Designing a minibinder for a response regulator

The target is a response regulator transcription factor from Streptosporangiaceae, possibly just one domain of it.

Target sequence: MSVDLPLGFDVESALSRITDLSGREQEVLMLLAHGLTDQQIAEHLSITHRTARAHTASILCKLQVTGRIQAAMVGFAVHRGSEIVNWLTRHGGTANSQGIASSS

Starting binder: QNSEDSFEEVLKNPEGFFHYLQEIANNPEELEKLSEEERELLEEMVSYFSKLSPEQIKVLLKFAAKIAQ

Computed backbone of the complex, before any changes:
Amino acid sequence: MSVDLPLGFDVESALSRITDLSGREQEVLMLLAHGLTDQQIAEHLSITHRTARAHTASILCKLQVTGRIQAAMVGFAVHRGSEIVNWLTRHGGTANSQGIASSS
Amino acid sequence: QNSEDSFEEVLKNPEGFFHYLQEIANNPEELEKLSEEERELLEEMVSYFSKLSPEQIKVLLKFAAKIAQ
Repeated sequence: MSVDLPLGFDVESALSRITDLSGREQEVLMLLAHGLTDQQIAEHLSITHRTARAHTASILCKLQVTGRIQAAMVGFAVHRGSEIVNWLTRHGGTANSQGIASSS
Repeated sequence: QNSEDSFEEVLKNPEGFFHYLQEIANNPEELEKLSEEERELLEEMVSYFSKLSPEQIKVLLKFAAKIAQ
């Protein structure tokens, strides 16, 4: 049963919630976006595993996402989003069988 | 004509966009056309999107569009 995006995962609301994360939570979010586990996050930040789990749980709660994958998606989009859109603009998105659009 | 239609078409077919990225990543001639920064982004997108469902890719692209505004 495929469902549309979770209702609690509204893009505009999620973006506004990112700006409400603490500085430490933003650091943890970026590490989630790179695929680190709670243990790896703990090692990277020199904190306990329990503290890393608490930060992760707080991020999920504040972003109103259901899992780490969704949180990681948000972090990756924050990190690379402008570049992804720029890619699509420059390369024309040939996934739609369009010719390569060269613009001067 | 602006190419905003290209982005909306990608959102309709995120699986096709992922396939397109994979084709570029597996083609040395296409890779030579990219800058180093573009190659890094491509590698990250392919790796990351391989772990996502089509709907998740669509959501990620919508986030990217909002950030680019």

Every structure and outcome here is a computed view of the interface, and none comes from a laboratory measurement.

1. Is it bad news for binding if we change the binder's glutamate 38 to aspartate and isoleucine 67 to valine? Glu38, in helix 4, meets target Trp87, Arg90 and His91, while Ile67, in helix 5, rests on target Leu15, Ala77 and Val78. The predicted news is neutral, so the starting binder remains our working design. Asp38 loses the hydrogen bond to His91 but keeps the salt bridge to Arg90, and Val67 holds the same partners and adds target Gly81. Both shorter side chains seem to retain the chemistry that matters.

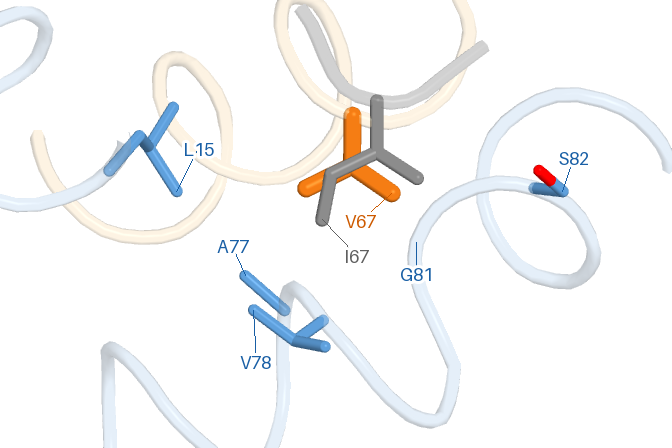
Isoleucine 67 to valine near target Leu15, Ala77, Val78 and Gly81, with the old side chain gray, the new one orange and target residues blue. These views use one predicted model apiece and draw its polar contacts as dashes; only those that persist from model to model count as bonds in the text.

2. Might glutamate 9 to leucine and leucine 52 to valine make a weaker binder? Glu9, in helix 1, has no steady partner, and Leu52, in a loop, lies against target Met73. The mutant is predicted to be equivalent, and we set it aside. Leu9 reaches target Asn96 and Val52 still meets Met73, so a smaller hydrophobic residue appears adequate there.

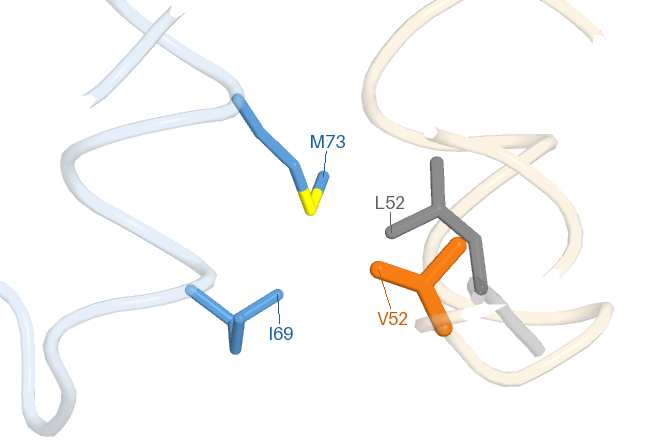
Leucine 52 to valine beside target Ile69 and Met73.

3. Is binding preserved, improved or reduced by glycine 16 to serine and glutamate 40 to arginine? Neither Gly16, in helix 2, nor Glu40, in helix 4, steadily touches the target. Predicted binding is preserved, and the working design stands. Ser16 finds no partner and Arg40 only grazes target Arg80, probably too lightly for the like charges to cost much.

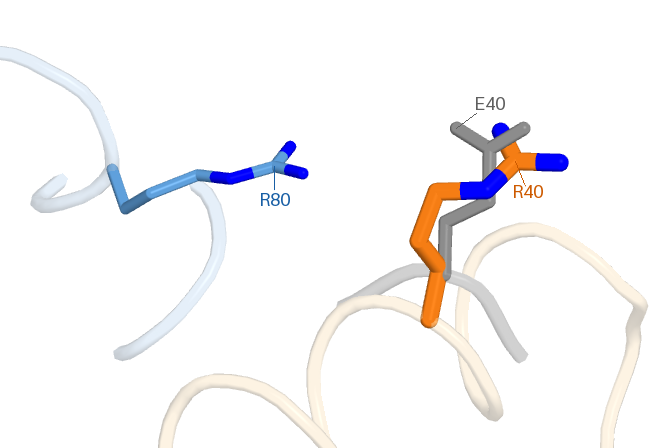
Glutamate 40 to arginine beside target Arg80.

4. Would a mutant with asparagine 13 to leucine and lysine 62 to phenylalanine bind better or worse than the working design? Asn13 sits in a loop with no lasting target contact, and Lys62, in helix 5, brushes target Val11. It is predicted to bind worse, and is dropped. Leu13 gains no partner, while Phe62 settles against Val11. These contacts do not explain the loss, though exposing more hydrophobic surface could be a burden.

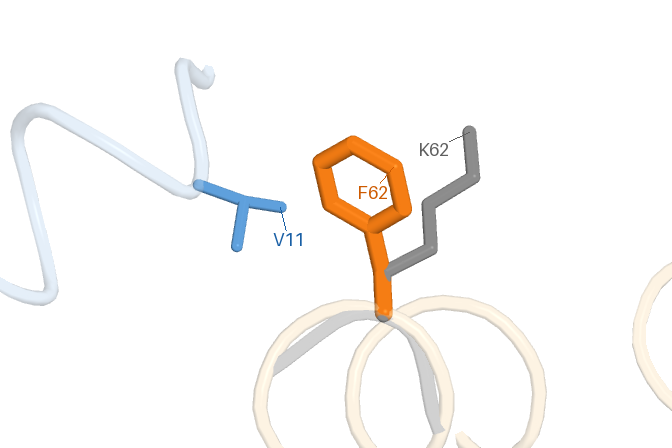
Lysine 62 to phenylalanine beside target Val11.

5. Say we change valine 10 to glycine and tyrosine 20 to lysine: gain, loss or no real change? Val10, in helix 1, touches target Leu88, and Tyr20, in helix 2, touches target Ala95. The prediction is a loss, so neither edit stays. Gly10 has no steady contact. Lys20 hydrogen-bonds to the backbone of target His91, while the binder's Glu38 loses its bond to that residue. Glycine removes packing and tends to loosen helices, which makes it a plausible but unproven culprit.

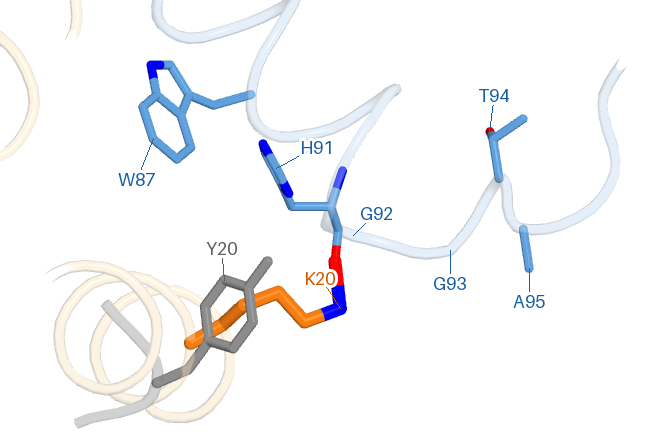
Tyrosine 20 to lysine near target Trp87 and the stretch from His91 to Ala95.

6. Are lysine 51 to arginine and alanine 65 to arginine bad news? Lys51, in helix 4, has no steady partner, and Ala65, in helix 5, just reaches target Val85. No, predicted binding rises, and this mutant becomes the working design. Arg51 skims target Ile69, and Arg65 skims Val85. Such light contacts explain little, and we cannot say which edit helps.

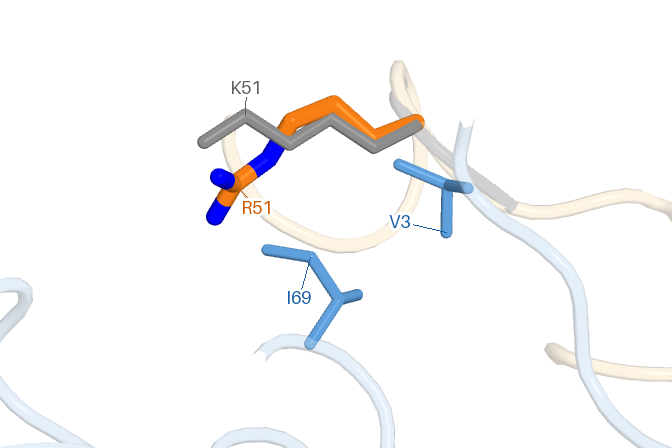
Lysine 51 to arginine near target Val3 and Ile69, with the old binder laid onto the new pose.

7. Do you suppose glutamate 38 to arginine and phenylalanine 63 to aspartate weaken the binder? Glu38 pairs with target Arg90 and His91. Phe63, in helix 5, nestles among target Phe9, Val11, Ala14, Leu15, Val74 and Ala77. Yes, the mutant is predicted to be far weaker, and we discard it. It has no reliable modelled placement, so its contacts cannot be read. Either edit could be responsible, since one puts a positive charge near Arg90 and the other puts a negative charge into a hydrophobic pocket.

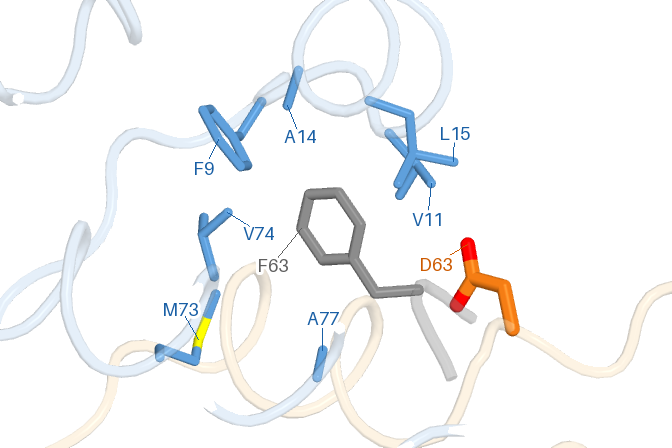
Phenylalanine 63 to aspartate among target Phe9, Val11, Leu15, Val74 and Ala77, with the mutant laid onto the earlier design's pose.

8. Do leucine 41 to histidine and phenylalanine 63 to tyrosine preserve, improve or reduce binding? Leu41, in helix 4, lies against target Arg80, Glu83, Ile84 and Trp87, and Phe63 fills the pocket we just met. Predicted binding is greatly reduced, and we keep the working design. Again, how the mutant sits is uncertain. Both edits bring polar groups into closely packed sites, where they may give up water without finding a hydrogen-bond partner.

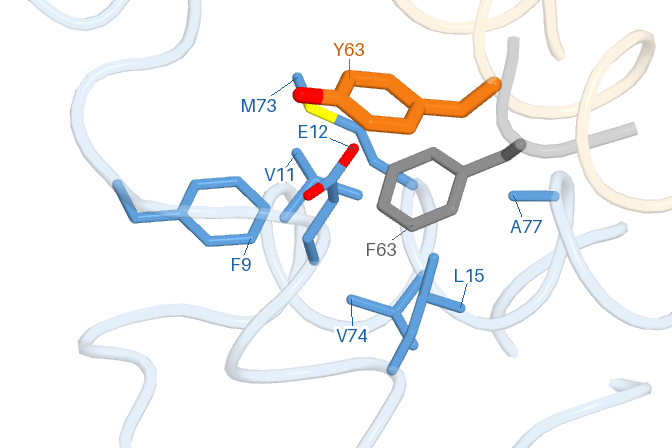
Phenylalanine 63 to tyrosine among target Phe9, Val11, Leu15, Val74 and Ala77.

9. With glutamine 1 to asparagine and tyrosine 48 to phenylalanine, should we expect better or worse binding? Gln1, at the binder's tip, has no steady contact. Tyr48, in helix 4, hydrogen-bonds to the backbone of target Ala33 and Ala72 and also leans on target Met73 and Phe76. Better, says the prediction, and both edits are carried forward. Asn1 stays free. Phe48 gives up Ala33 and the hydrogen bonds but still packs against Ala72, Met73 and Phe76, and the binder's Leu60 gains contact with target Ala77. Perhaps this nonpolar patch values the ring more than the hydroxyl, though the edits are not tested apart.

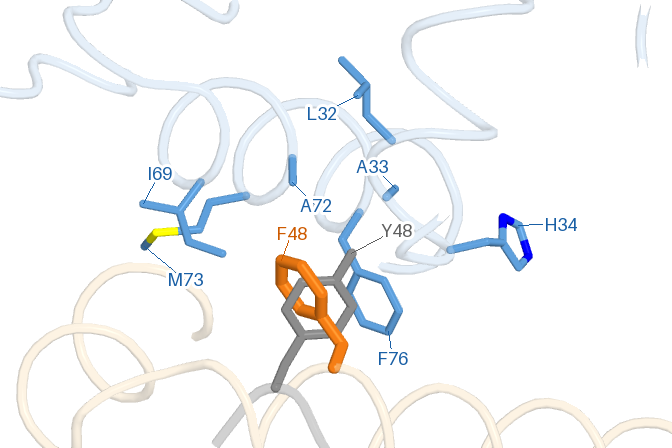
Tyrosine 48 to phenylalanine near target Ala33, Ala72, Met73 and Phe76.

10. Suppose we make leucine 21 to isoleucine and glutamate 40 to valine: do we gain, lose or stay level? Leu21, in helix 2, rests on target Trp87, and Glu40 now grazes target Arg80. No real change is predicted, and the mutant is not kept. Ile21 touches Trp87 more lightly, and Val40 is as marginal as the glutamate. Keeping position 21 hydrophobic may be enough.

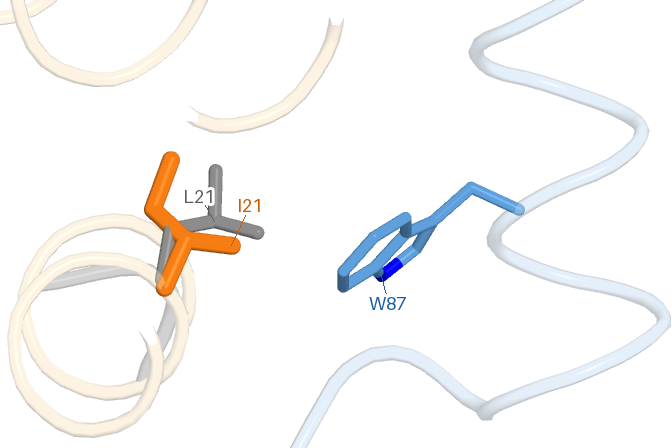
Leucine 21 to isoleucine beside target Trp87.

11. Is serine 3 to proline, together with glutamate 38 to aspartate, bad news? Ser3, in helix 1, brushes target Thr89, and Glu38 engages target Arg90 and His91. The news is predicted to be neutral, leaving the working design as it is. Pro3 loses the light contact, while Asp38 keeps both polar interactions and touches target Trp87. Once again, either acid seems to serve at position 38.

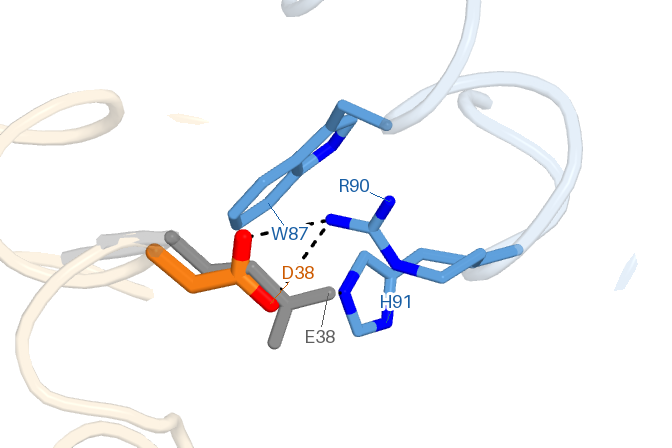
Glutamate 38 to aspartate near target Trp87, Arg90 and His91.

12. Would you expect a weaker binder from glutamate 43 to arginine and phenylalanine 63 to methionine? Glu43, in helix 4, has no steady partner, and Phe63 currently meets target Val11, Leu15 and Ala77. It is predicted to be stronger, in fact, and becomes the working design. Arg43 also lacks a partner. Met63 keeps Val11 and Ala77, leaves Leu15 to the binder's Lys66, and reaches target Phe9, Met73 and Val74. A flexible nonpolar chain may fit this pocket better than a rigid ring, although Arg43 could contribute indirectly.

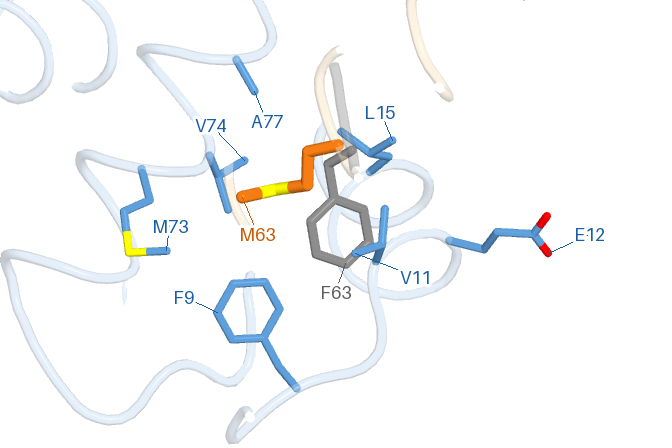
Phenylalanine 63 to methionine among target Phe9, Val11, Leu15, Met73, Val74 and Ala77.

13. Is binding preserved, improved or reduced after tyrosine 20 to lysine and lysine 66 to arginine? Tyr20 now lies along the target loop from Gly92 to Ala95, hydrogen-bonding to the backbone of target His91 and Gly92. Lys66, in helix 5, touches target Leu15 and forms a salt bridge with target Glu12. It is preserved in the prediction, and we adopt neither edit. Lys20 only skims the loop, while Arg66 keeps its partners and adds target Val11. This tolerance of Lys20 points toward Gly10 as the trouble in mutant 5, though the surrounding design differs.

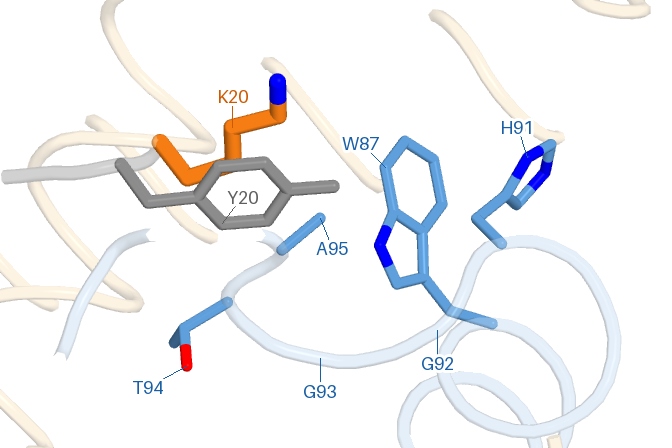
Tyrosine 20 to lysine beside target Trp87 and residues His91 through Ala95.

14. Would leucine 21 to asparagine and leucine 42 to methionine bind better or worse than the working design? Both leucines, from helices 2 and 4, press on target Trp87. Far worse is the prediction, and the mutant is rejected. The binder shifts: Met42 still meets Trp87, Asn21 hardly does, and the binder's Val10, Phe17 and Tyr20 lose target Gly93. Since Ile21 is tolerated with similarly light contact, asparagine's polarity may be disturbing the hydrophobic cluster, but Met42 cannot be cleared.

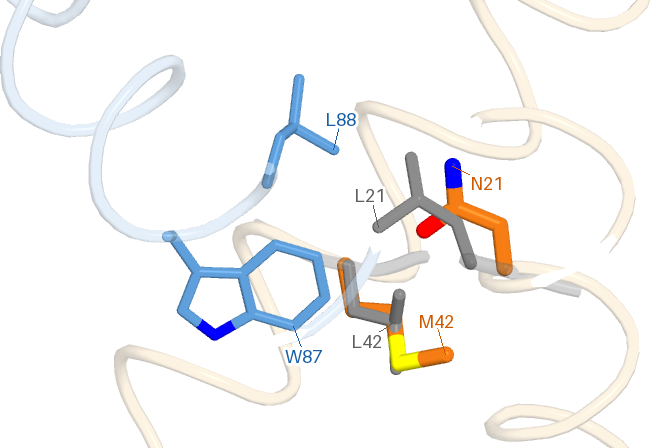
Leucine 21 to asparagine and leucine 42 to methionine near target Trp87 and Leu88, with the old binder laid onto the new pose.

15. Say we introduce glutamate 9 to arginine and glutamate 55 to glutamine: gain, loss or neither? Glu9 now brushes target Thr94, Asn96 and Ser97, and Glu55, in helix 5, brushes target Leu7. Neither is predicted, so the working design stays. Arg9 just reaches Thr94, and Gln55 just reaches target Pro6. Charge appears to matter little at these fringes.

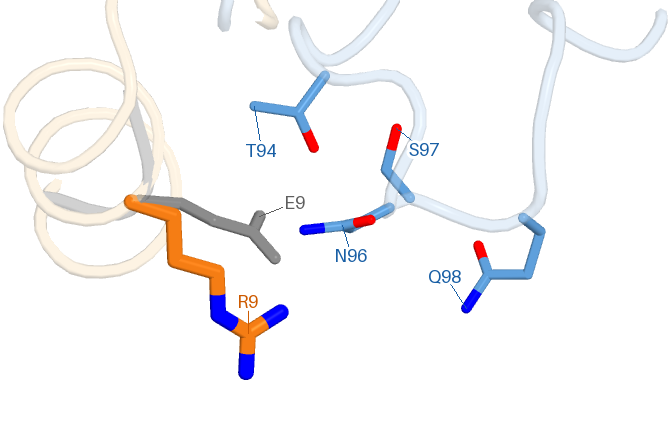
Glutamate 9 to arginine near target Thr94, Asn96, Ser97 and Gln98.

16. Do phenylalanine 7 to leucine and lysine 12 to glutamine spell bad news? Both lie in helix 1, where Phe7 touches target Leu88 and Lys12 has no steady contact. No, the predicted effect is neutral, and we leave them behind. Leu7 still meets Leu88 and Gln12 stays free, suggesting that position 7 needs no aromatic ring.

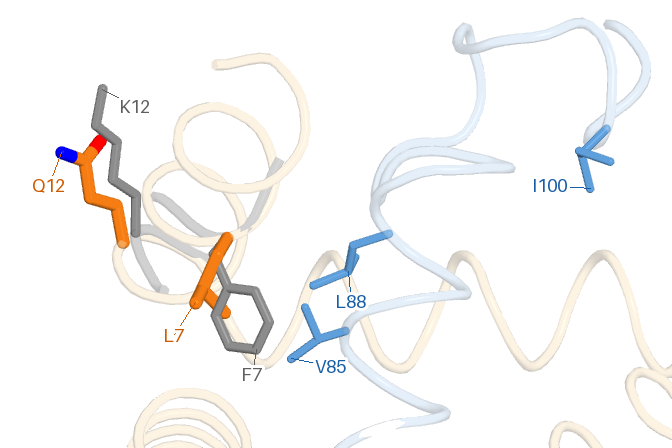
Phenylalanine 7 to leucine and lysine 12 to glutamine, shown with target Val85, Leu88 and Ile100.

17. Could serine 3 to tyrosine and lysine 62 to arginine leave us with a weaker binder? Ser3 now rests on target Thr89, and Lys62 grazes target Leu7. The two designs are predicted to be equivalent, so we keep the one we have. Tyr3 moves to target Val85 and Arg62 forms a salt bridge with target Glu12, while the binder's Met63 loses target Phe9. The changes may cancel, or a second bridge to Glu12 may add little.

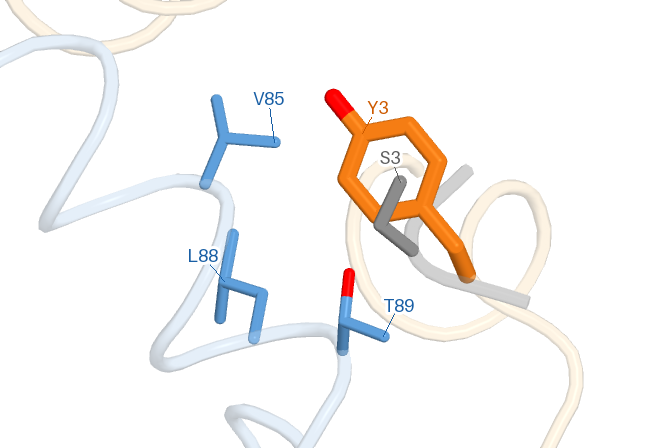
Serine 3 to tyrosine near target Val85, Leu88 and Thr89.

18. Do glutamine 56 to methionine and methionine 63 to tyrosine preserve, improve or reduce binding? Gln56, in helix 5, touches target Met73, and Met63 sits among target Phe9, Val11, Met73, Val74 and Ala77. Predicted binding is reduced, and the mutant is dropped. Met56 adds target Leu5 and Ile69, while Tyr63 trades Met73 for target Ala14. Both mutants carrying Tyr63 fare poorly, which suggests the pocket dislikes its hydroxyl or its bulk, although each has a second edit.

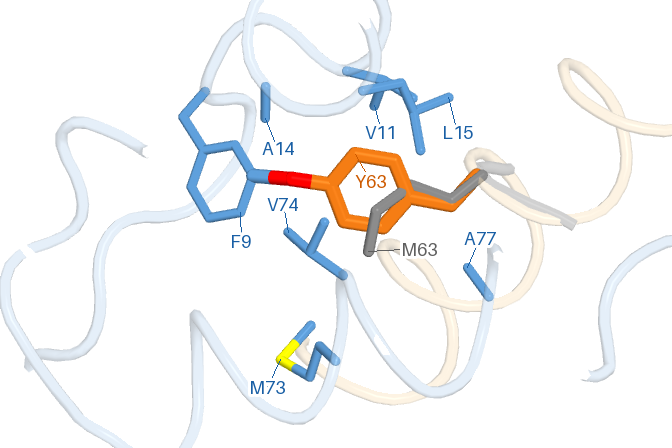
Methionine 63 to tyrosine among target Phe9, Val11, Ala14, Leu15, Met73, Val74 and Ala77.

The best design overall is mutant 12, predicted to bind far better than the starting binder and with a confidently modelled interface. It carries Asn1, Arg43, Phe48, Arg51, Met63 and Arg65.

Final binder: NNSEDSFEEVLKNPEGFFHYLQEIANNPEELEKLSEEERELLREMVSFFSRLSPEQIKVLLKMARKIAQ

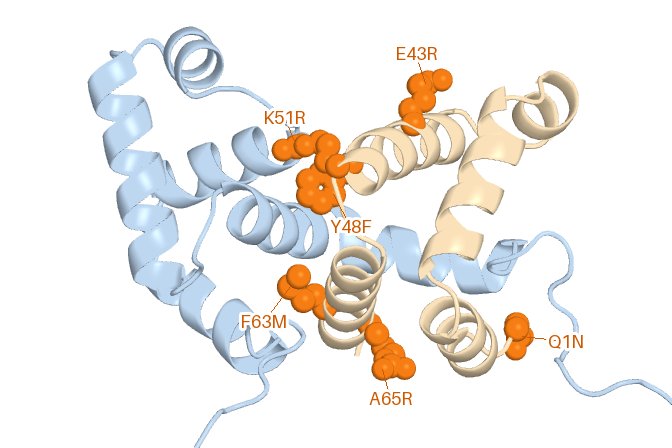
The final complex, with the target pale blue, the binder pale orange and the side chains that differ from the start as orange spheres.

So what does this target want? The predictions favor a broad hydrophobic face built mainly on binder helices 4 and 5. They favor methionine at position 63, in the pocket formed by target Phe9, Val11, Met73, Val74 and Ala77, and phenylalanine at 48, against target Ala72, Met73 and Phe76. Nonpolar residues at binder positions 21, 41, 42 and 45 surround target Trp87, and those at 52, 59, 60 and 67 cover the target's surface from Met73 to Val78.

Around that face, the favored designs pair opposite charges: an acid at binder position 38 with target Arg90, the binder's Glu44 with target Arg80, and lysine or arginine at 66 with target Glu12. Binder positions 3, 9 and 40 accept varied side chains, and extra contacts at the edges do not reliably help.

With the caution that every edit is tested in a pair, the predictions argue against aspartate or tyrosine at 63, polar residues at 21 or 41, arginine at 38, glycine at 10, and the combination of hydrophobic residues at 13 and 62.